# Changing a nanobody against a cupin domain-containing protein

The target is a cupin domain-containing protein from Gammaproteobacteria.

Target sequence: MKASIAGVVASLPEIWRSRVLGTVGNANIKVIKMGGEGIPPEVHDDFDELLLVLDGELPLVVEGEQFTLKAGEYYFVPKGAWHSVPARSFGVLLLVDVGQGKPAAP

Starting nanobody, numbered sequentially along the chain: QLQLVESGGGLVQAGGSLRLSCTASGSADTMGWFRQGPGKEREFVASISGSGRSTYYVDSVKGRFTISRDNAKNTLYLQMNSLKSEDTAVYYCAASTGSLDLGYAHWGKGTRVTVSS

The two are predicted to dock like this:
């Protein structure tokens, strides 16, 4: 199936809310719009996460080390690693995880 | 919608201790505490993984605050020791999915902590 990432991003309701493009085996392929104050420190105990910048920039802190990913760059966040996104992110991020992420309960 | 309710705030003298609790209406993944001091923006304080095995603290509270959770009761705790006047704030409980997707999407209404000198 052919689809446009620009089209998908245009339909996203808010920053930091992903859209699943599809799955490959157990891997979820997601796209997300970056922005705002970013994401405070988080960790996933049970899965790794690939972060790939499709457009813009992602400032990222992983286990206390800060760096910035630019379009075409990626970082593989290992499970158990605390990570956060400082302010001033922008653009489009592709995420790949295998998370068994529990949805927020009603 | 996941509901979060904080309790345990109050007035305490500097050097004293308080224990905050947050009861969730259901299970949650990563949970954390945030605070907003007078005239300041809300800031991150501490978080704990969904399993409770891993924690993260801002430097200003390391060694003084301890975050913990009891998943059987869907309850998050913050033990605050050696309190300082700069710890005066409204403390908020928050929950996330444990990934950059959504971040901390669920928030309580806060509980007030006042540290008098």
């Amino acid at each position: 199936m052919k689809a446009s990432i620009a089209g998908v991003v245009a339909s996203l309701p808010e920053i930091w809310r992903s859209r699943v493009l599809g799955t490959v085996g157990n891997a979820n392929i997601k796209v997300i719009k970056m922005g705002g104050e970013g994401i405070p420190p988080e960790v996933h105990d049970d899965f790794d996460e690939l972060l790939l910048v499709l457009d813009g920039e992602l400032p990222l802190v992983v286990e206390g080390e800060q760096f910035t990913l630019k379009a075409g760059e990626y970082y593989f966040v290992p499970k158990g690693a605390w990570h956060s996104v400082p302010a001033r992110s922008f653009g489009v991020l592709l995420l790949v995880d295998v998370g068994q992420g529990k949805p927020a309960a009603p | 919608q996941l509901q979060l309710v904080e309790s345990g705030g109050g007035l305490v003298q500097a050097g004293g201790s308080l224990r905050l609790s947050c009861t969730a209406s259901g299970s949650a993944d990563t949970m954390g505490w945030f605070r907003q001091g007078p005239g300041k923006e809300r800031e991150f304080v501490a978080s704990i993984s969904g399993s409770g095995r891993s924690t993260y603290y801002v430097d200003s509270v390391k060694g003084r605050f301890t975050i913990s959770r009891d998943n059987a009761k869907n309850t998050l705790y913050l033990q605050m020791n050696s309190l300082k006047s700069e710890d005066t704030a409204v403390y908020y409980c928050a929950a996330s999915t444990g990934s950059l997707d959504l971040g901390y999407a669920h928030w309580g209404k806060g509980t007030r902590v006042t540290v008098s000198s």

All structures and outcomes here are computer predictions, not laboratory measurements.

## S49Y

What happens when the binder's Ser49, which hydrogen-bonds to target Asp45, becomes tyrosine?

Predicted affinity is much lower, so the starting design remains the incumbent, the best so far. The model cannot place this candidate reliably, perhaps because a ring does not fit where the small serine sat.

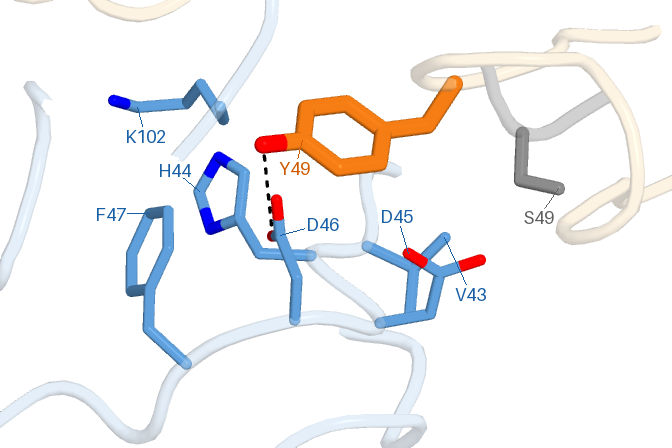
S49Y near target His44, Asp45 and Asp46, with the old side chain gray, the new one orange and target residues blue. Throughout, dashed lines are the polar contacts of just the one model drawn; the text goes by what most predictions agree on, which may be fewer bonds.

## L102F

The binder's Leu102 only grazes target Trp16 and Arg17; how does phenylalanine compare?

Predicted affinity is about the same, and the change is dropped. Phe102 grazes the same pair, so its ring apparently finds little extra surface.

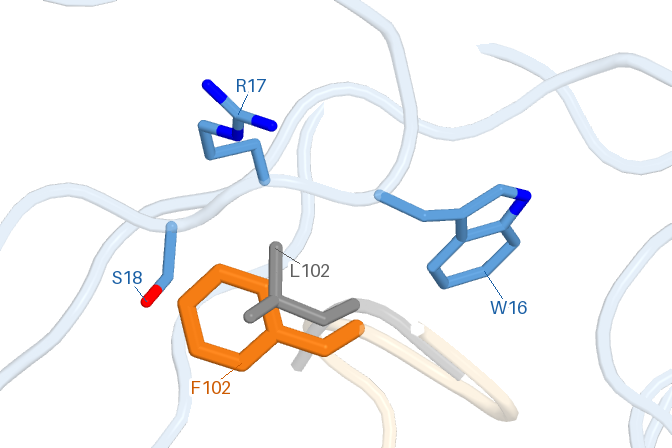
L102F beside target Trp16, Arg17 and Ser18.

## D101R

What comes of reversing the charge of binder Asp101, which forms a salt bridge with target Lys30 and rests on Ser18, hydrogen-bonding to it?

The modelled interaction gets stronger, and this candidate becomes the incumbent. Arg101 pairs with target Glu14 instead, and the binder shifts: its Thr30 now packs against target Trp82, and its Tyr104 against Pro41. The gain may come from the repositioning as well as the new charge pair.

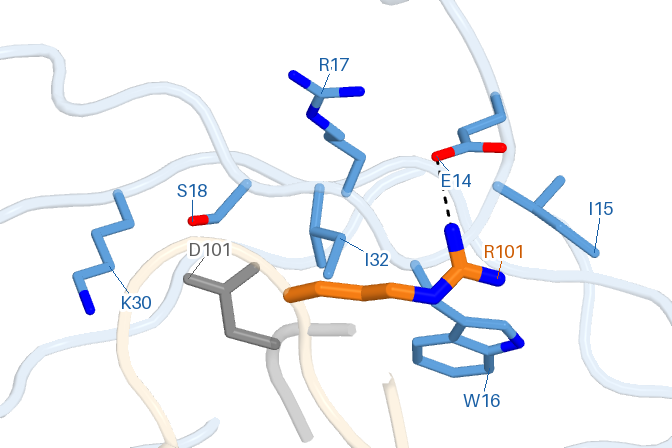
D101R with target Glu14, Ser18 and Lys30.

## D29T/S96N

Binder Asp29 hydrogen-bonds to target His44 near the like-charged Asp45, while binder Ser96 skims Glu42. What do threonine and asparagine do here?

By the model, the candidate is about as likely to bind, and neither change is kept. Thr29 has no consistent contact, and Asn96 still skims Glu42. Relief of repulsion may offset the lost hydrogen bond.

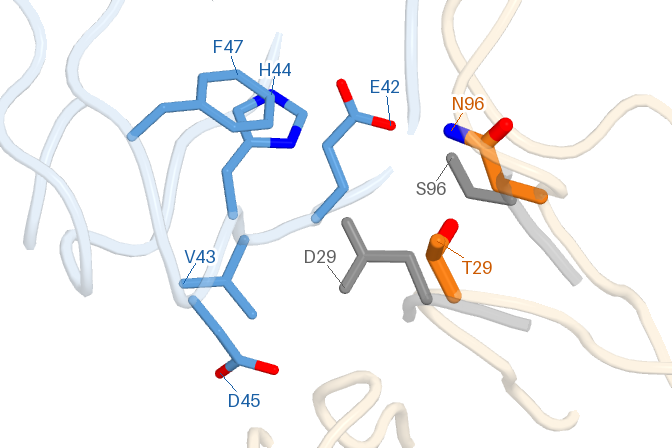
D29T/S96N near target Glu42, His44 and Asp45.

## S47Y/L102Y

In the incumbent, Ser47 lies against target Trp82, while Leu102 now nestles among target Trp16, Ile32, Ile39 and Leu95, its backbone hydrogen-bonded to that of Trp16. What if both become tyrosine?

The candidate is far less likely to bind, by the model, and is discarded. No reliable arrangement of the complex emerges. Crowding is plausible, but either ring could be responsible.

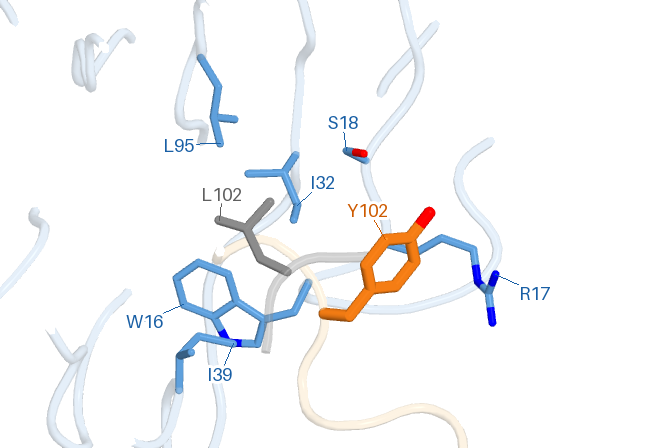
L102Y among target Trp16, Ile32, Ile39 and Leu95.

## I48R

How does arginine fare in place of binder Ile48, which hardly reaches target Trp82?

The modelled interaction holds steady, and the incumbent stays. Arg48 is just as peripheral, which may explain why. Elsewhere, packing against target His44 and Asp45 grows, while binder Gly50 loses its backbone hydrogen bond to Asp45.

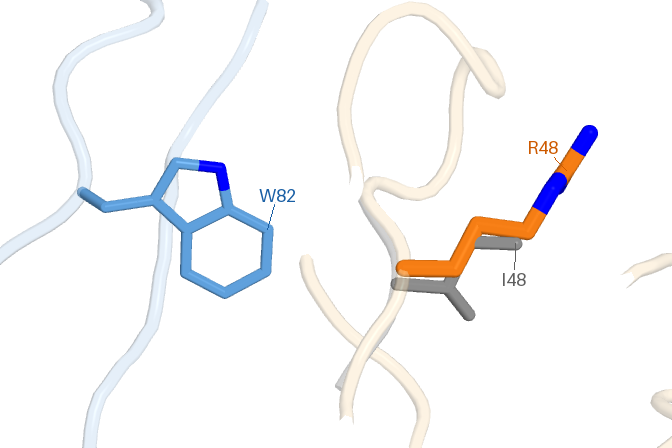
I48R near target Trp82.

## S47I/L102I

What if isoleucine replaces both binder Ser47, against target Trp82, and binder Leu102, in the hydrophobic patch around target Trp16?

Predicted affinity is far lower, and the pair is dropped. Ile47 still meets Trp82, and Ile102 keeps the patch except for Leu95. However, binder Thr30 loses its packing against target Glu42 and Trp82, and binder Ser54 its hydrogen bond to Trp82. Added bulk at 47 may disturb these neighbors, though the two changes are not separated here.

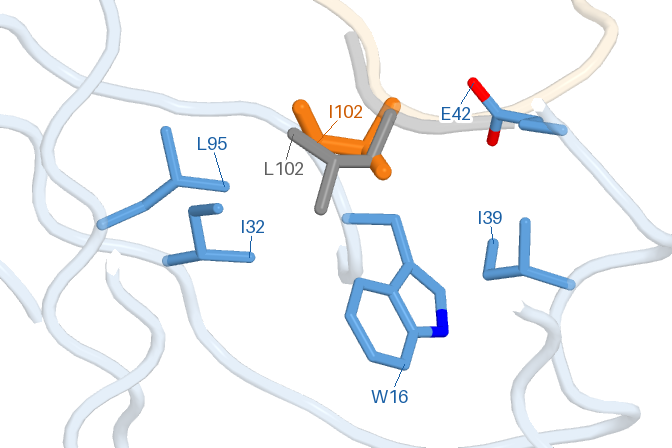
L102I with target Trp16, Ile32, Ile39 and Leu95.

## Y104W

Binder Tyr104 rests on target Pro40 and Pro41 and hydrogen-bonds to the Pro41 backbone; what does tryptophan do there?

The modelled interaction gets much weaker, so tyrosine stays. Trp104 packs against Pro40 alone and bonds to that residue's backbone. The binder also loses its salt bridge to Glu14 and backbone bond to Trp16, suggesting that the larger ring unsettles the surrounding loop.

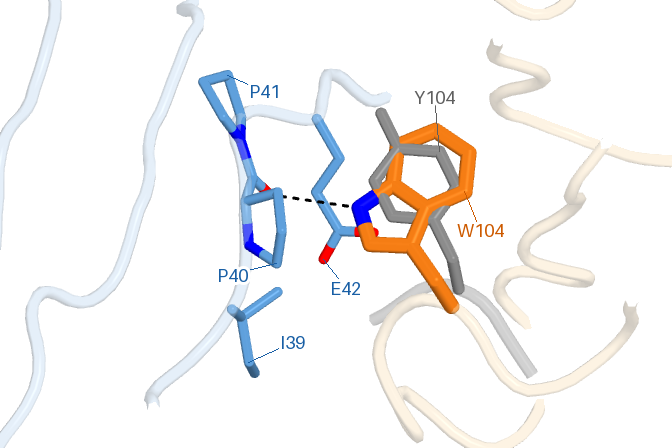
Y104W beside target Pro40 and Pro41.

## S47F/G103S

Binder Ser47 contacts target Trp82, and binder Gly103 brushes Ile39 and Glu42. What follows when they become phenylalanine and serine?

By the model, binding is much less likely, and the incumbent stands. Phe47 covers target Pro40, Pro41 and Trp82, while Ser103 brushes Trp16 and Ile39. The binder shifts, gaining a salt bridge to Asp46 but losing the one to Glu14, along with hydrogen bonds to Asp45 and Ser18. Those losses may outweigh the gains, and either change could cause them.

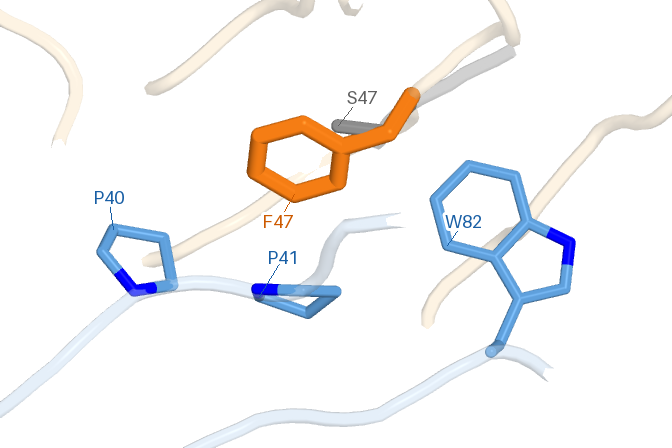
S47F against target Pro40, Pro41 and Trp82.

## T30N/L102I

Binder Thr30 touches target Glu42 and Trp82 and hydrogen-bonds to the Val43 backbone, while binder Leu102 occupies the Trp16 patch. How do asparagine and isoleucine compare?

Predicted affinity is higher, and both changes join D101R in the incumbent. Asn30 keeps the hydrogen bond and packs against Glu42 and Val43. Ile102 retains its backbone bond and all the patch but Leu95, while binder Asp29 loses its bond to His44. Asparagine may fit the Val43 loop more closely, but neither change can be credited alone. The result does point to Ile47 as the likelier problem in S47I/L102I.

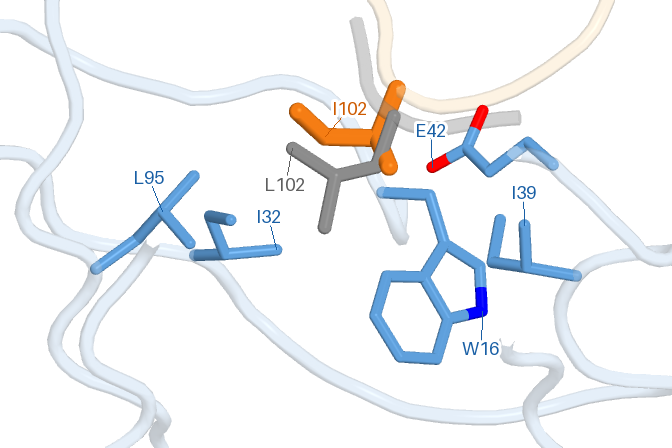
L102I amid target Trp16, Ile32 and Ile39.

## L100N

Binder Leu100 hydrogen-bonds to target Ser18 through its backbone; what does asparagine bring?

Predicted affinity is essentially unchanged, and leucine stays. Asn100 keeps those bonds and adds contact with target Arg17. The backbone probably does the important work here.

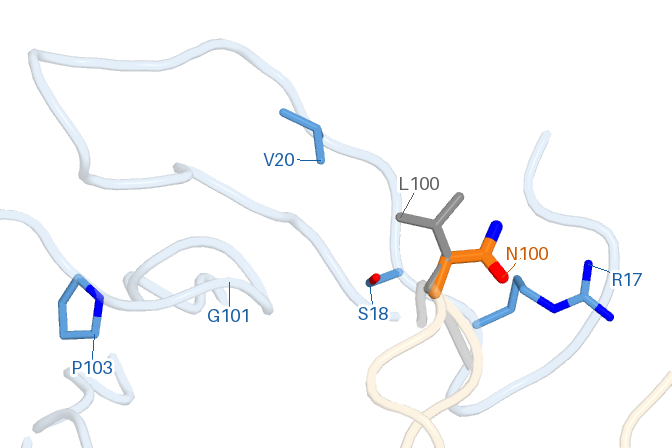
L100N beside target Arg17 and Ser18.

## S54Y/Y104P

Binder Ser54 touches and hydrogen-bonds to target Trp82, and binder Tyr104 holds Pro40 and Pro41. What if they become tyrosine and proline?

The modelled interaction gets weaker, and both changes are dropped. Tyr54 spreads over target Val43, Asp45, Gly80 and Trp82, but Pro104 makes no lasting contact. The binder shifts, and its Leu100 releases Ser18. Losing Tyr104 is a plausible cause, although Tyr54's own effect is unknown.

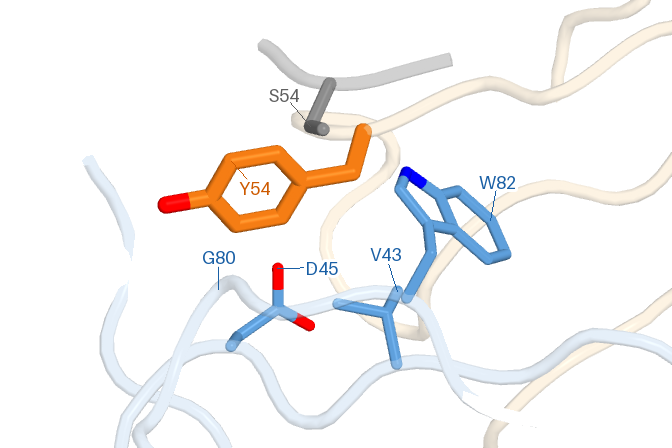
S54Y with target Val43, Asp45, Gly80 and Trp82.

## I48F

What does phenylalanine do at binder Ile48, on the fringe of target Trp82?

Predicted affinity is lower, so isoleucine remains. Phe48 still scarcely reaches Trp82, binder Ser54 stops packing against that ring, and contacts around target Asp45 rearrange. Since the large arginine was tolerated, ring shape may matter, but the direct contacts do not explain the loss.

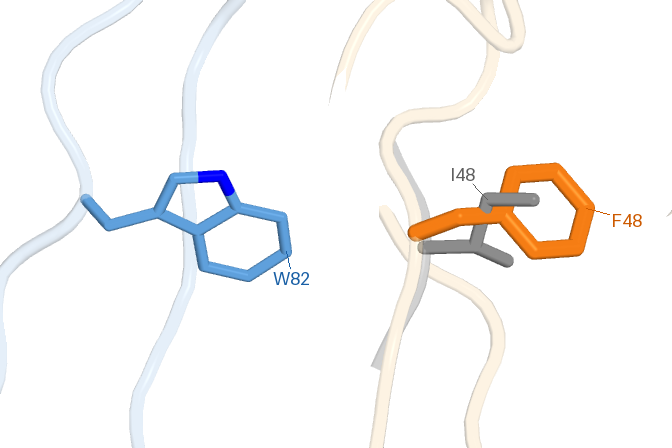
I48F near target Trp82.

## G103R/Y104I

Binder Gly103 lightly touches target Ile39 and Glu42, next to Tyr104 on the target's proline pair. How do arginine and isoleucine fare?

This candidate is much less likely to bind, by the model, and is set aside. Arg103 lies against target Trp16 and Ile39, but Ile104 finds no stable partner. The binder moves and loses its backbone bonds to Trp16 and Ser18. Either change could have pulled the loop out of register.

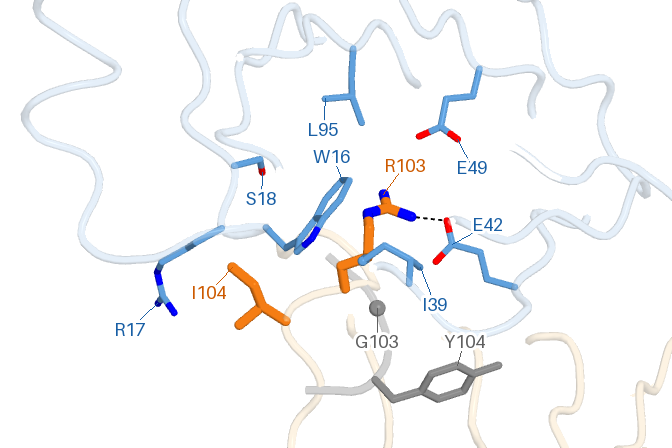
G103R/Y104I near target Trp16, Ser18, Ile39 and Glu42.

## G98D

What is the effect of aspartate at binder Gly98, which just reaches target Gln100?

The modelled interaction is about as strong as before, and glycine stays. Asp98 only skims target Gly101 and Lys102, so its charge seems to contribute little.

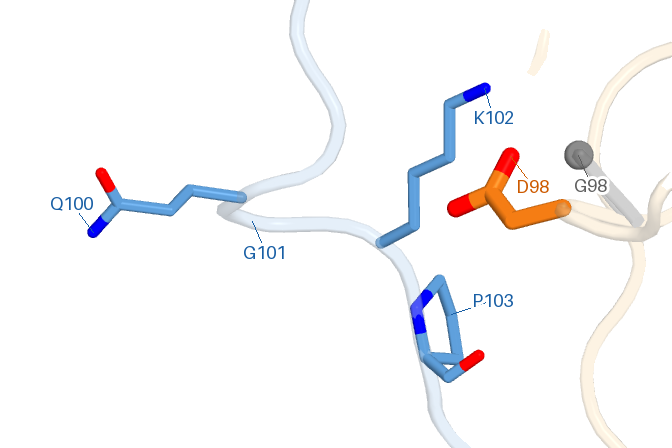
G98D beside target Gln100, Gly101 and Lys102.

## G103L

What if binder Gly103, in faint contact with target Ile39 and Glu42, becomes leucine?

Predicted affinity is much lower, and the change is rejected. Leu103 packs against target Ile39, Pro40 and Glu42, and new contacts form elsewhere. Yet binder Leu100 loses its backbone pairing with Ser18, and binder Asn30 its packing against Val43. Every candidate replacing Gly103 has fared poorly, suggesting that the loop needs glycine's small size or flexibility.

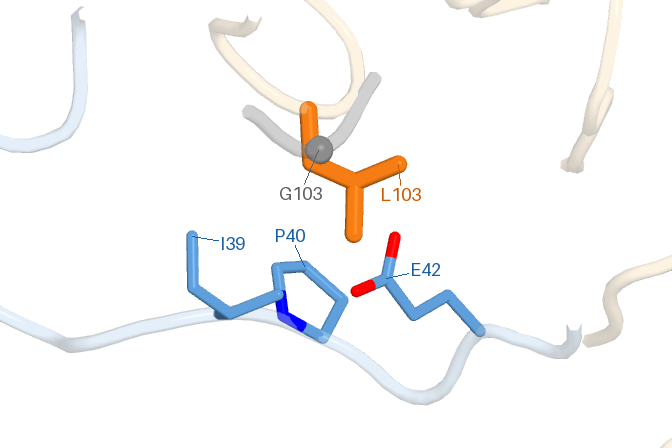
G103L against target Ile39, Pro40 and Glu42.

## I102K

Binder Ile102 sits among target Trp16, Ile32 and Ile39, paired with the Trp16 backbone; how does lysine compare?

By the model, binding is about equally likely, so the incumbent stays. Lys102 keeps those contacts, reaches target Leu95 and forms salt bridges with Glu42 and Glu49. Its hydrocarbon stem probably suits the patch, while the cost of stripping water from its charge may cancel the bridges' benefit.

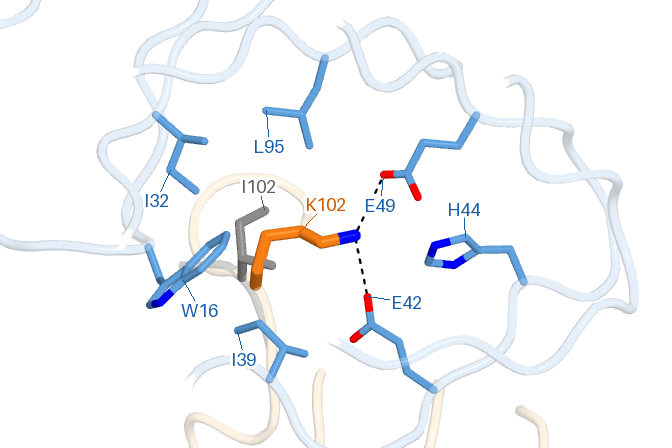
I102K among target Trp16, Ile32, Ile39, Glu42 and Glu49.

## T30N/D101R/L102I

Which design is best overall? It is the last incumbent, which carries these three changes and has much higher predicted affinity than the start, with a confidently modelled interface.

Final sequence: QLQLVESGGGLVQAGGSLRLSCTASGSADNMGWFRQGPGKEREFVASISGSGRSTYYVDSVKGRFTISRDNAKNTLYLQMNSLKSEDTAVYYCAASTGSLRIGYAHWGKGTRVTVSS

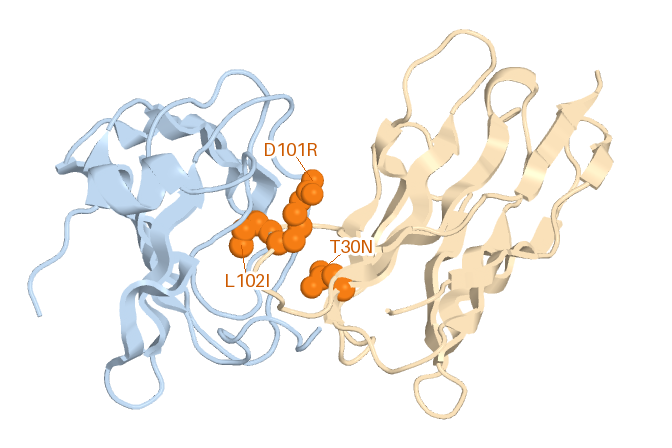
The final complex, with the target pale blue, the binder pale orange and the side chains changed by T30N/D101R/L102I as orange spheres.

## What does this target want from a binder?

The predictions favor a binder loop whose backbone at 100 and 102 pairs with target Ser18 and Trp16. Within that loop, they favor Arg101 facing target Glu14, an aliphatic stretch at 102 for the Trp16, Ile32 and Ile39 patch, glycine at 103, and Tyr104 to both cover and hydrogen-bond to the target's proline pair.

Elsewhere, the favored binder sets the aromatic Phe34, Phe44 and Tyr56 against those prolines, and Asn30, adopted together with Ile102, against target Val43. Small polar side chains complete the interface: Ser49 and Ser51 bond to target Asp45, while Ser47 and Ser54 meet Trp82.

The predictions argue against tyrosine at 49, phenylalanine at 48, and replacing Gly103 or Tyr104. Bulk at 47 also looks unfavorable, though it was tried only alongside other changes. Extra side-chain contact does not raise predicted affinity in candidates that give up backbone bonds to target Trp16 or Ser18.